User: Which surface of this DUF6916 family protein from Spartinivicinus does the nanobody cover?

Target: MLATLTHQDFNKEINTPFIIKTNKSELILELAEVKVLRKAQGENQRDQFSLLFKGDAECFLPQQIYQLNHEIMGELSLFLVPVGRDHQSDHIQEGAYLYEAVFT

Starting nanobody: QVQLVESGGGLVQAGDSLRLACAASGITGTIRNVGWFRQAPGKEREYIARIYWLGGITYYADSVKGRYTISRDNAKNTAYLQMNSLKPEDTANYYCAARVLEPDSEYGVTSTYWGQGTQVTVSS

Advisor: It covers the target's strand residues Asn15, Thr16, Pro17, Ile19, Ile28 and Glu30, plus the neighbouring helix and loops. The binder's CDR1 hydrogen-bonds to exposed backbone, CDR2 lays hydrophobic side chains across the strands, and CDR3 reaches target Asn15. Numbering is sequential along each chain, not by an antibody scheme. Every structure and binding effect here comes from computation rather than measurement.

User: What does R50S/G108D do?

Advisor: It ranks far worse than the start. Binder Arg50 in CDR2 originally grazes target Glu30 and His91, while Gly108 in CDR3 brushes target Asn11 and Ile14. The variant has no reliable placement, and these light contacts do not explain why.

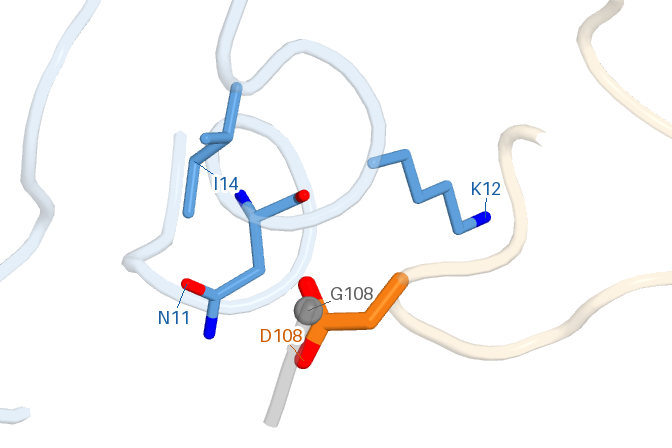
G108D beside target Asn11, Lys12 and Ile14, with the old residue gray, the new one orange and target residues blue. Dashes in these pictures mark polar contacts in a single prediction; the text goes by what most predictions agree on, which may be fewer bonds.

User: And L54W/L101D?

Advisor: This is predicted to diminish binding sharply. Binder Leu54 in CDR2 nestles among target Thr16, Glu71 and Ile72; Leu101 in CDR3 only skims target Lys12. No dependable pose emerges. Tryptophan may be too bulky, but either replacement could be responsible.

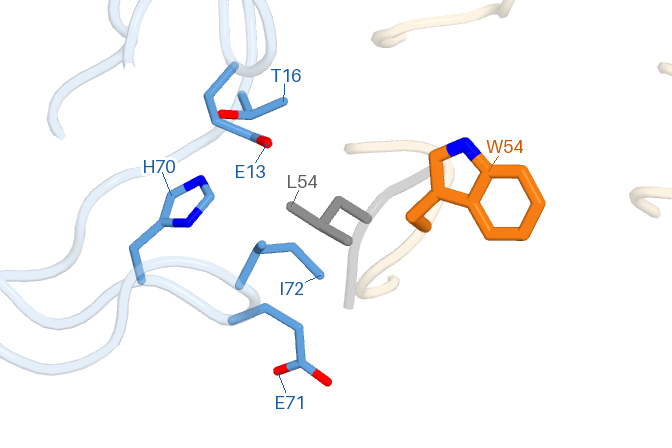
L54W overlaid on the earlier pose, near target Thr16, Glu71 and Ile72.

User: What about N33Q/Y52L?

Advisor: The modelled interface deteriorates. In CDR1, Gln33 loses Asn33's hydrogen bond to the backbone of target Asn15. In CDR2, Leu52 touches target Asn15 and Glu30 but gives up Tyr52's packing against target Thr16, Pro17 and Ile28, and its hydrogen bond to Glu30. The binder shifts, and new contacts, including Arg50's salt bridge to target Glu30, apparently cannot compensate.

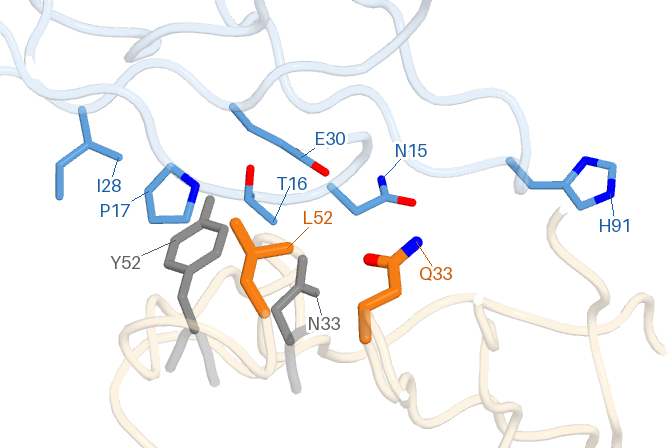
N33Q/Y52L with target Asn15, Pro17, Ile28 and Glu30.

User: How does R32H/Y52E fare?

Advisor: It is expected to be a much weaker binder, with no convincing pose. Arg32 in CDR1 normally hydrogen-bonds to the backbone of target Lys12 and Ile14 and pairs with Glu13. Histidine may lack the reach, while binder Glu52 could repel target Glu30.

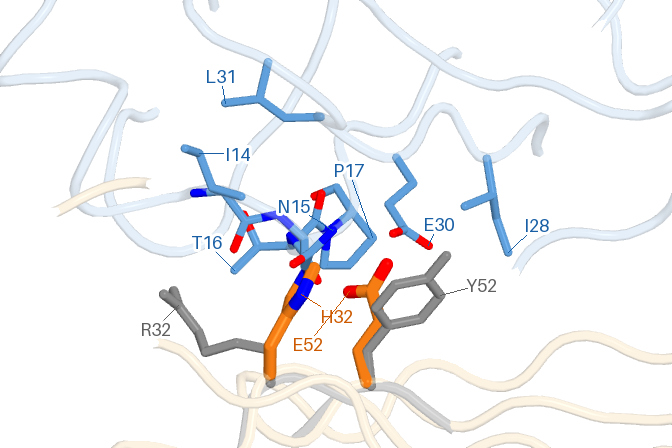
R32H/Y52E overlaid on the earlier pose, near target Ile14, Asn15 and Glu30.

User: And Y107H/T112E, in CDR3?

Advisor: This ranks better and becomes the working design. His107 grazes target Asn11 as tyrosine did, and binder Glu106 gains a backbone hydrogen bond to that residue, which may help. Glu112 puts negative charge near target Asp90, normally unfavourable, so the contacts explain the gain only partly.

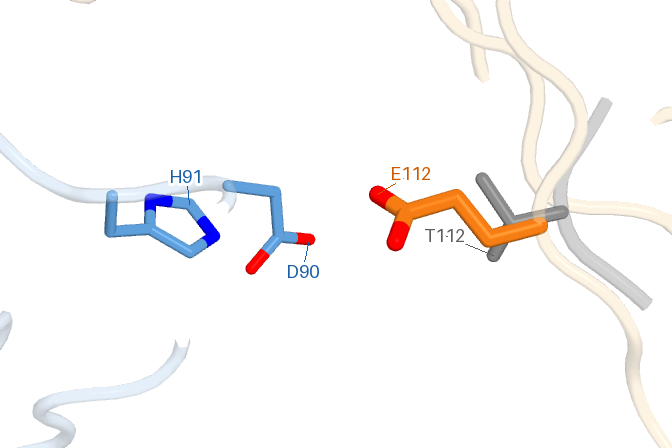
T112E beside target Asp90 and His91.

User: What does L54W do alone?

Advisor: It ranks far worse than the working design. Leucine's fit against target Thr16, Glu71 and Ile72 gives way to an uncertain placement. This replacement is damaging by itself, plausibly because the indole ring needs too much room.

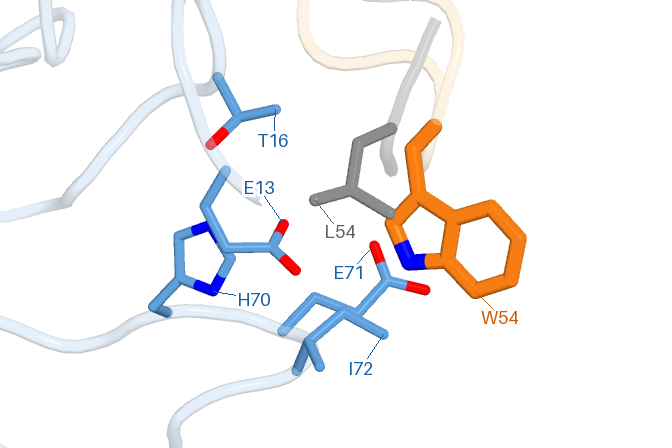
L54W among target Thr16, Glu71 and Ile72.

User: What about S105E?

Advisor: It is predicted to boost binding and is carried forward. Neither side chain at this CDR3 position contacts the target steadily. Binder Arg99 gains packing against target Glu30, while binder Tyr52 loses it against target Asn15, so any benefit seems indirect.

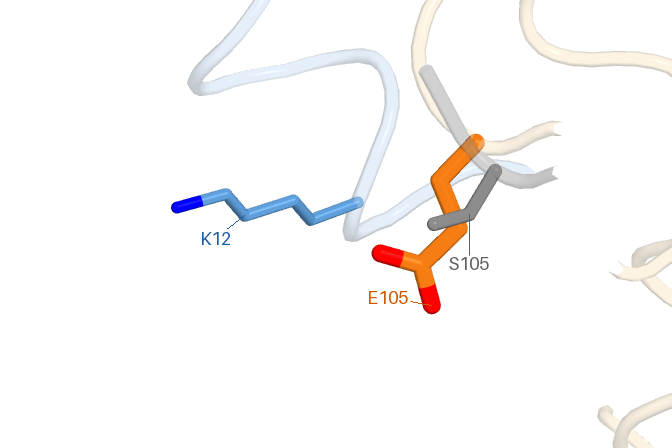
S105E with target Lys12.

User: And L54K/G108L?

Advisor: The modelled interface deteriorates severely, leaving no trustworthy pose. Lysine would bring charge to where leucine meets target Ile72, and replacing binder Gly108 could crowd or stiffen CDR3. Their effects cannot be separated.

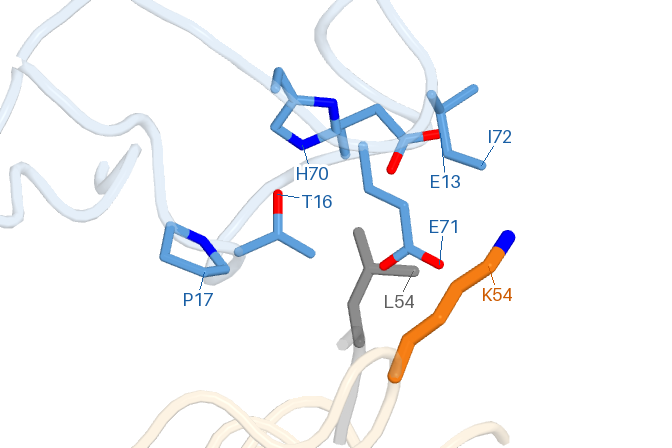
L54K near target Thr16, Glu71 and Ile72.

User: How about R32W/E106H?

Advisor: It ranks far worse and cannot be placed reliably. Tryptophan probably cannot reproduce Arg32's polar contacts with target Lys12, Glu13 and Ile14. Binder Glu106 bonds to target Asn11 through its backbone, so histidine's part is less clear.

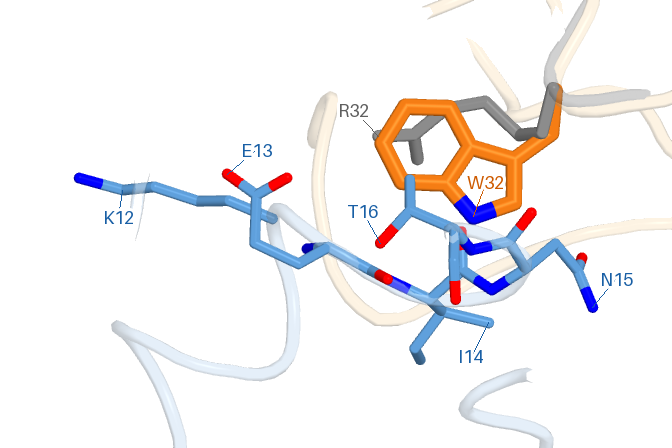
R32W overlaid on the earlier pose, near target Lys12, Glu13 and Ile14.

User: What follows from R99H/E105T?

Advisor: A weaker binder is expected. Arg99 in CDR3 lies against target Asn15 and Glu30 and forms salt bridges with Glu30 and Asp90. The shorter, mostly neutral histidine keeps only the Asn15 contact. Those lost bridges may outweigh relief from repulsion by target Lys54, although binder position 105, still without steady contact, could contribute.

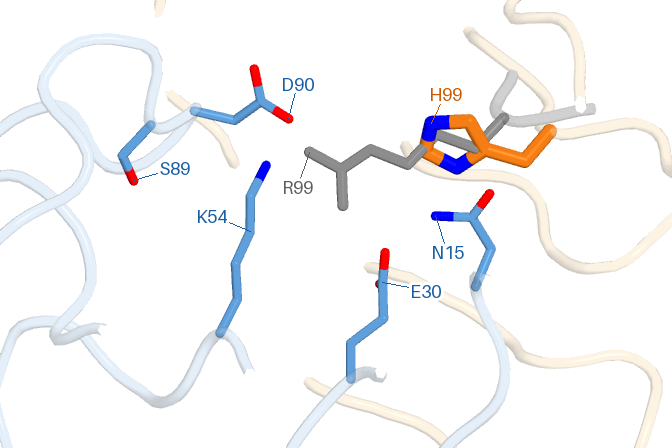
R99H with target Asn15, Glu30, Lys54 and Asp90.

User: And Y52F/L54V?

Advisor: The pair is predicted to diminish binding greatly. Phe52 keeps the ring's packing but lacks the hydroxyl that bonds to target Glu30, and the shorter Val54 no longer reaches target Ile72. Binder Arg50 also takes over from Arg99 in pairing with target Glu30. This variant alone cannot apportion the loss.

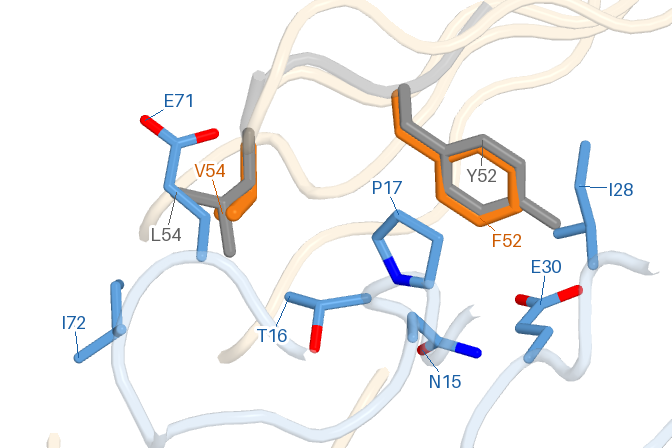
Y52F/L54V with target Pro17, Glu30, Glu71 and Ile72.

User: What about R32F/E112S?

Advisor: It ranks far worse, with no settled pose. Serine removes a like charge near target Asp90, so the likelier problem is phenylalanine, whose ring cannot supply Arg32's hydrogen bonds to the target backbone.

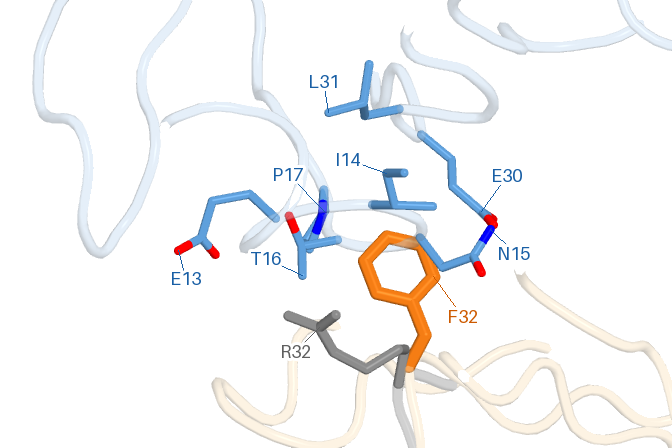
R32F overlaid on the earlier pose, near target Glu13, Ile14 and Asn15.

User: How does I57V/T110S fare?

Advisor: The modelled interface improves, and both replacements join the working design. Val57 in CDR2 retains isoleucine's hydrophobic contacts with target Pro17, Ile19 and Ile28. In CDR3, Thr110's packing against target Ile14 gives way to a hydrogen bond from Ser110 to target Asn15. That bond may help, though threonine also makes it in some models and neither replacement is isolated.

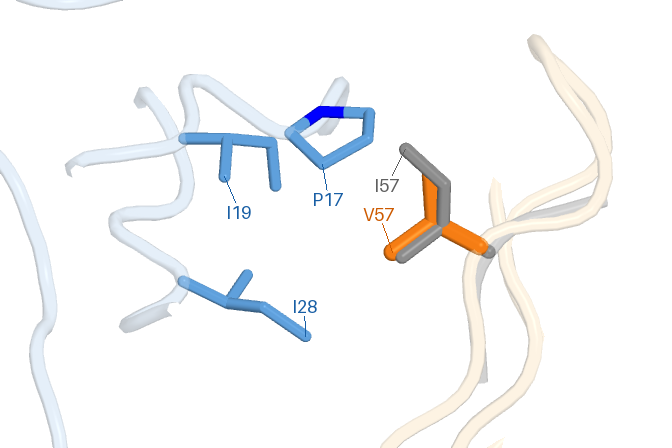
I57V against target Pro17, Ile19 and Ile28.

User: And Y52R/R99N?

Advisor: This is expected to bind much more weakly, and its placement is unresolved. Arginine puts charge where Tyr52 covers target Pro17 and Ile28, while asparagine cannot form Arg99's salt bridges, now with target Glu30 and Glu94. Either could matter.

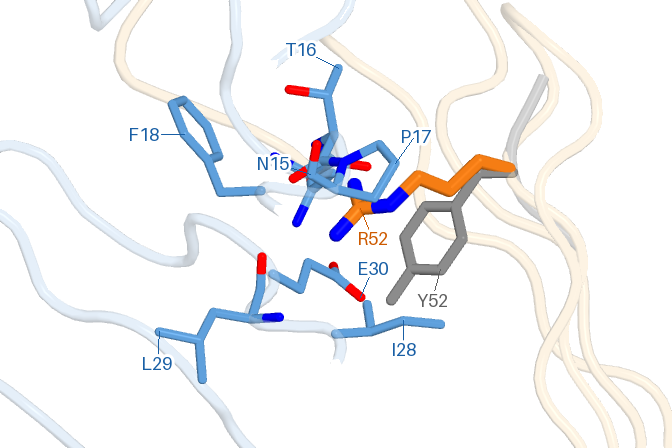
Y52R overlaid on the earlier pose, near target Pro17, Ile28 and Glu30.

User: What does R32K do?

Advisor: It ranks about the same, so Arg32 stays. Lysine keeps the bond to the backbone of target Lys12 and the contact with Asn15, but loses Ile14 and Thr16. Binder Leu101 gains packing against target Lys12. A long, positive hydrogen-bond donor seems sufficient here.

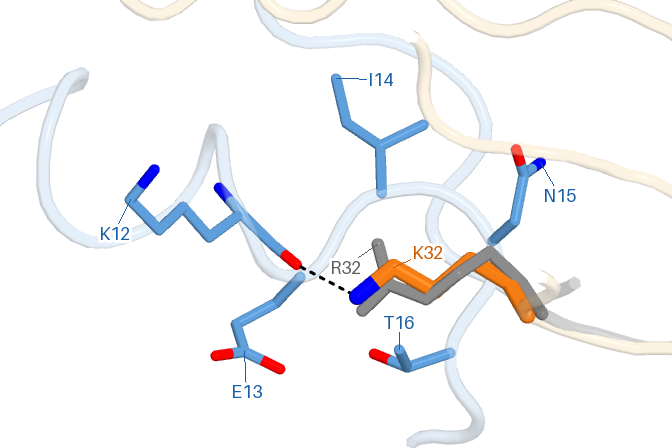
R32K beside target Lys12, Ile14 and Asn15.

User: And Y52F alone?

Advisor: Predicted binding is essentially unchanged, and Tyr52 is retained. Phenylalanine covers the same target residues without hydrogen-bonding to Glu30, suggesting that the ring matters more than the hydroxyl. This points toward Val54 as the liability in Y52F/L54V, although the working design has changed since.

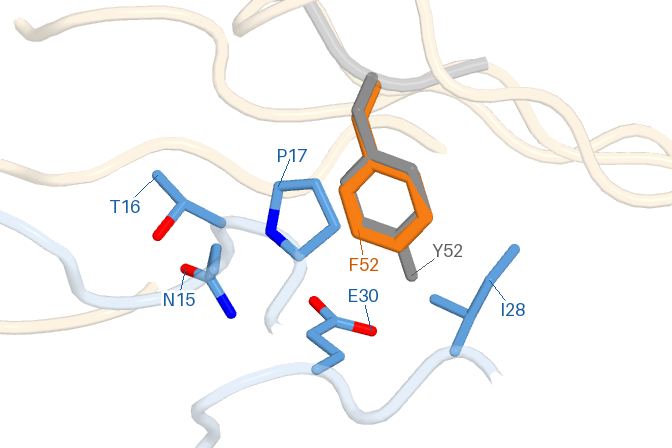
Y52F with target Asn15, Thr16, Pro17, Ile28 and Glu30.

User: What about R32P?

Advisor: The modelled interface deteriorates drastically, with no credible pose. Proline has no donor to replace arginine's bonds to the backbone of target Lys12 and Ile14, and it may also distort CDR1.

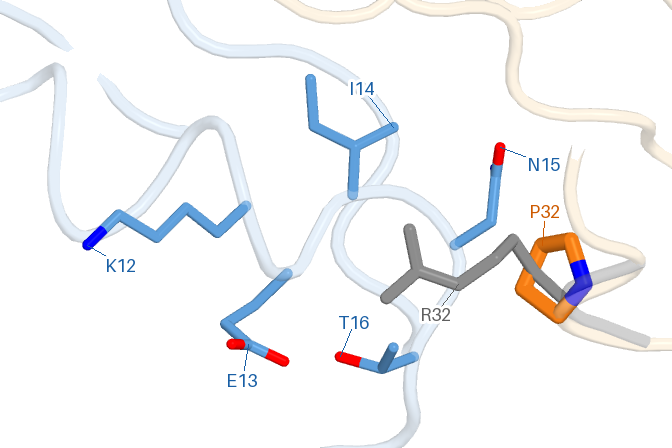
R32P overlaid on the earlier pose, near target Lys12 and Ile14.

User: And N33F/Y52T?

Advisor: It ranks far worse and lacks a dependable placement. Phenylalanine cannot make Asn33's hydrogen bonds to target Glu30 and the Asn15 backbone, and threonine is probably too small to cover the surface beneath binder Tyr52.

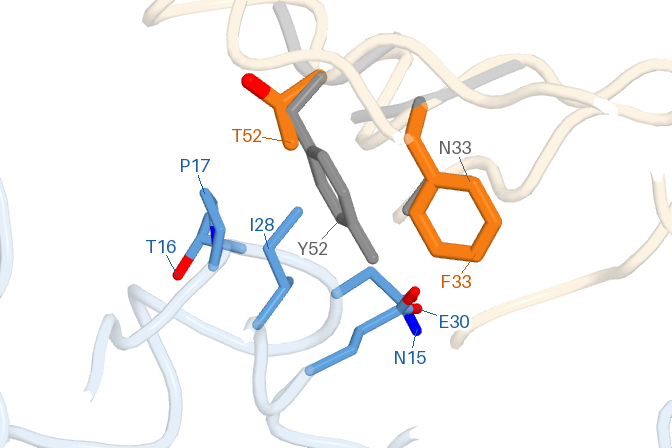
N33F/Y52T overlaid on the earlier pose, near target Asn15, Pro17 and Glu30.

User: Which design is best overall?

Advisor: The one carrying I57V/S105E/Y107H/T110S/T112E, which ranks far better than the start and has a confidently predicted interface.

Final nanobody: QVQLVESGGGLVQAGDSLRLACAASGITGTIRNVGWFRQAPGKEREYIARIYWLGGVTYYADSVKGRYTISRDNAKNTAYLQMNSLKPEDTANYYCAARVLEPDEEHGVSSEYWGQGTQVTVSS

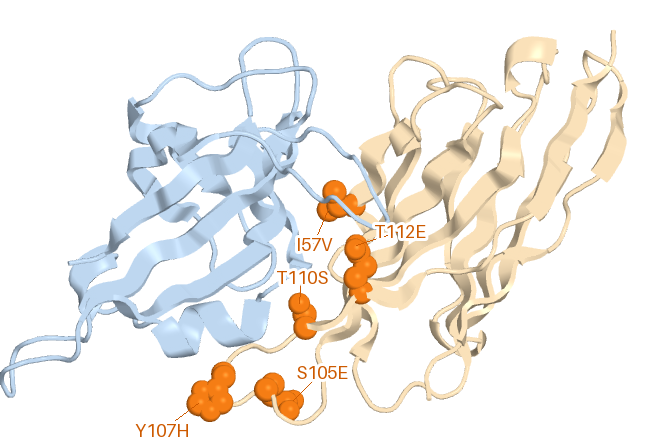
The final complex, with the target pale blue, the binder pale orange and side chains that differ from the start as orange spheres.

User: What does this target want from a binder?

Advisor: The predictions favour a long, positive donor at binder position 32 for the target backbone around Lys12, an aromatic ring at 52 over target Pro17 and Ile28, and leucine at 54 reaching target Ile72. Less directly, paired replacements support Asn33 and Ser110 for hydrogen bonds to target Asn15, a compact hydrophobic residue at 57, and Arg99 for target Glu30 and Glu94. The binder's framework adds cover over target His91, Ile92 and Glu94.

The predicted gains come with modest trimming and peripheral CDR3 changes, including Glu105. The models argue against proline at binder position 32 and tryptophan at 54 and, on paired evidence only, against aromatic residues at 32, larger ones at 33, nonaromatic ones at 52, valine or lysine at 54, and replacing Gly108.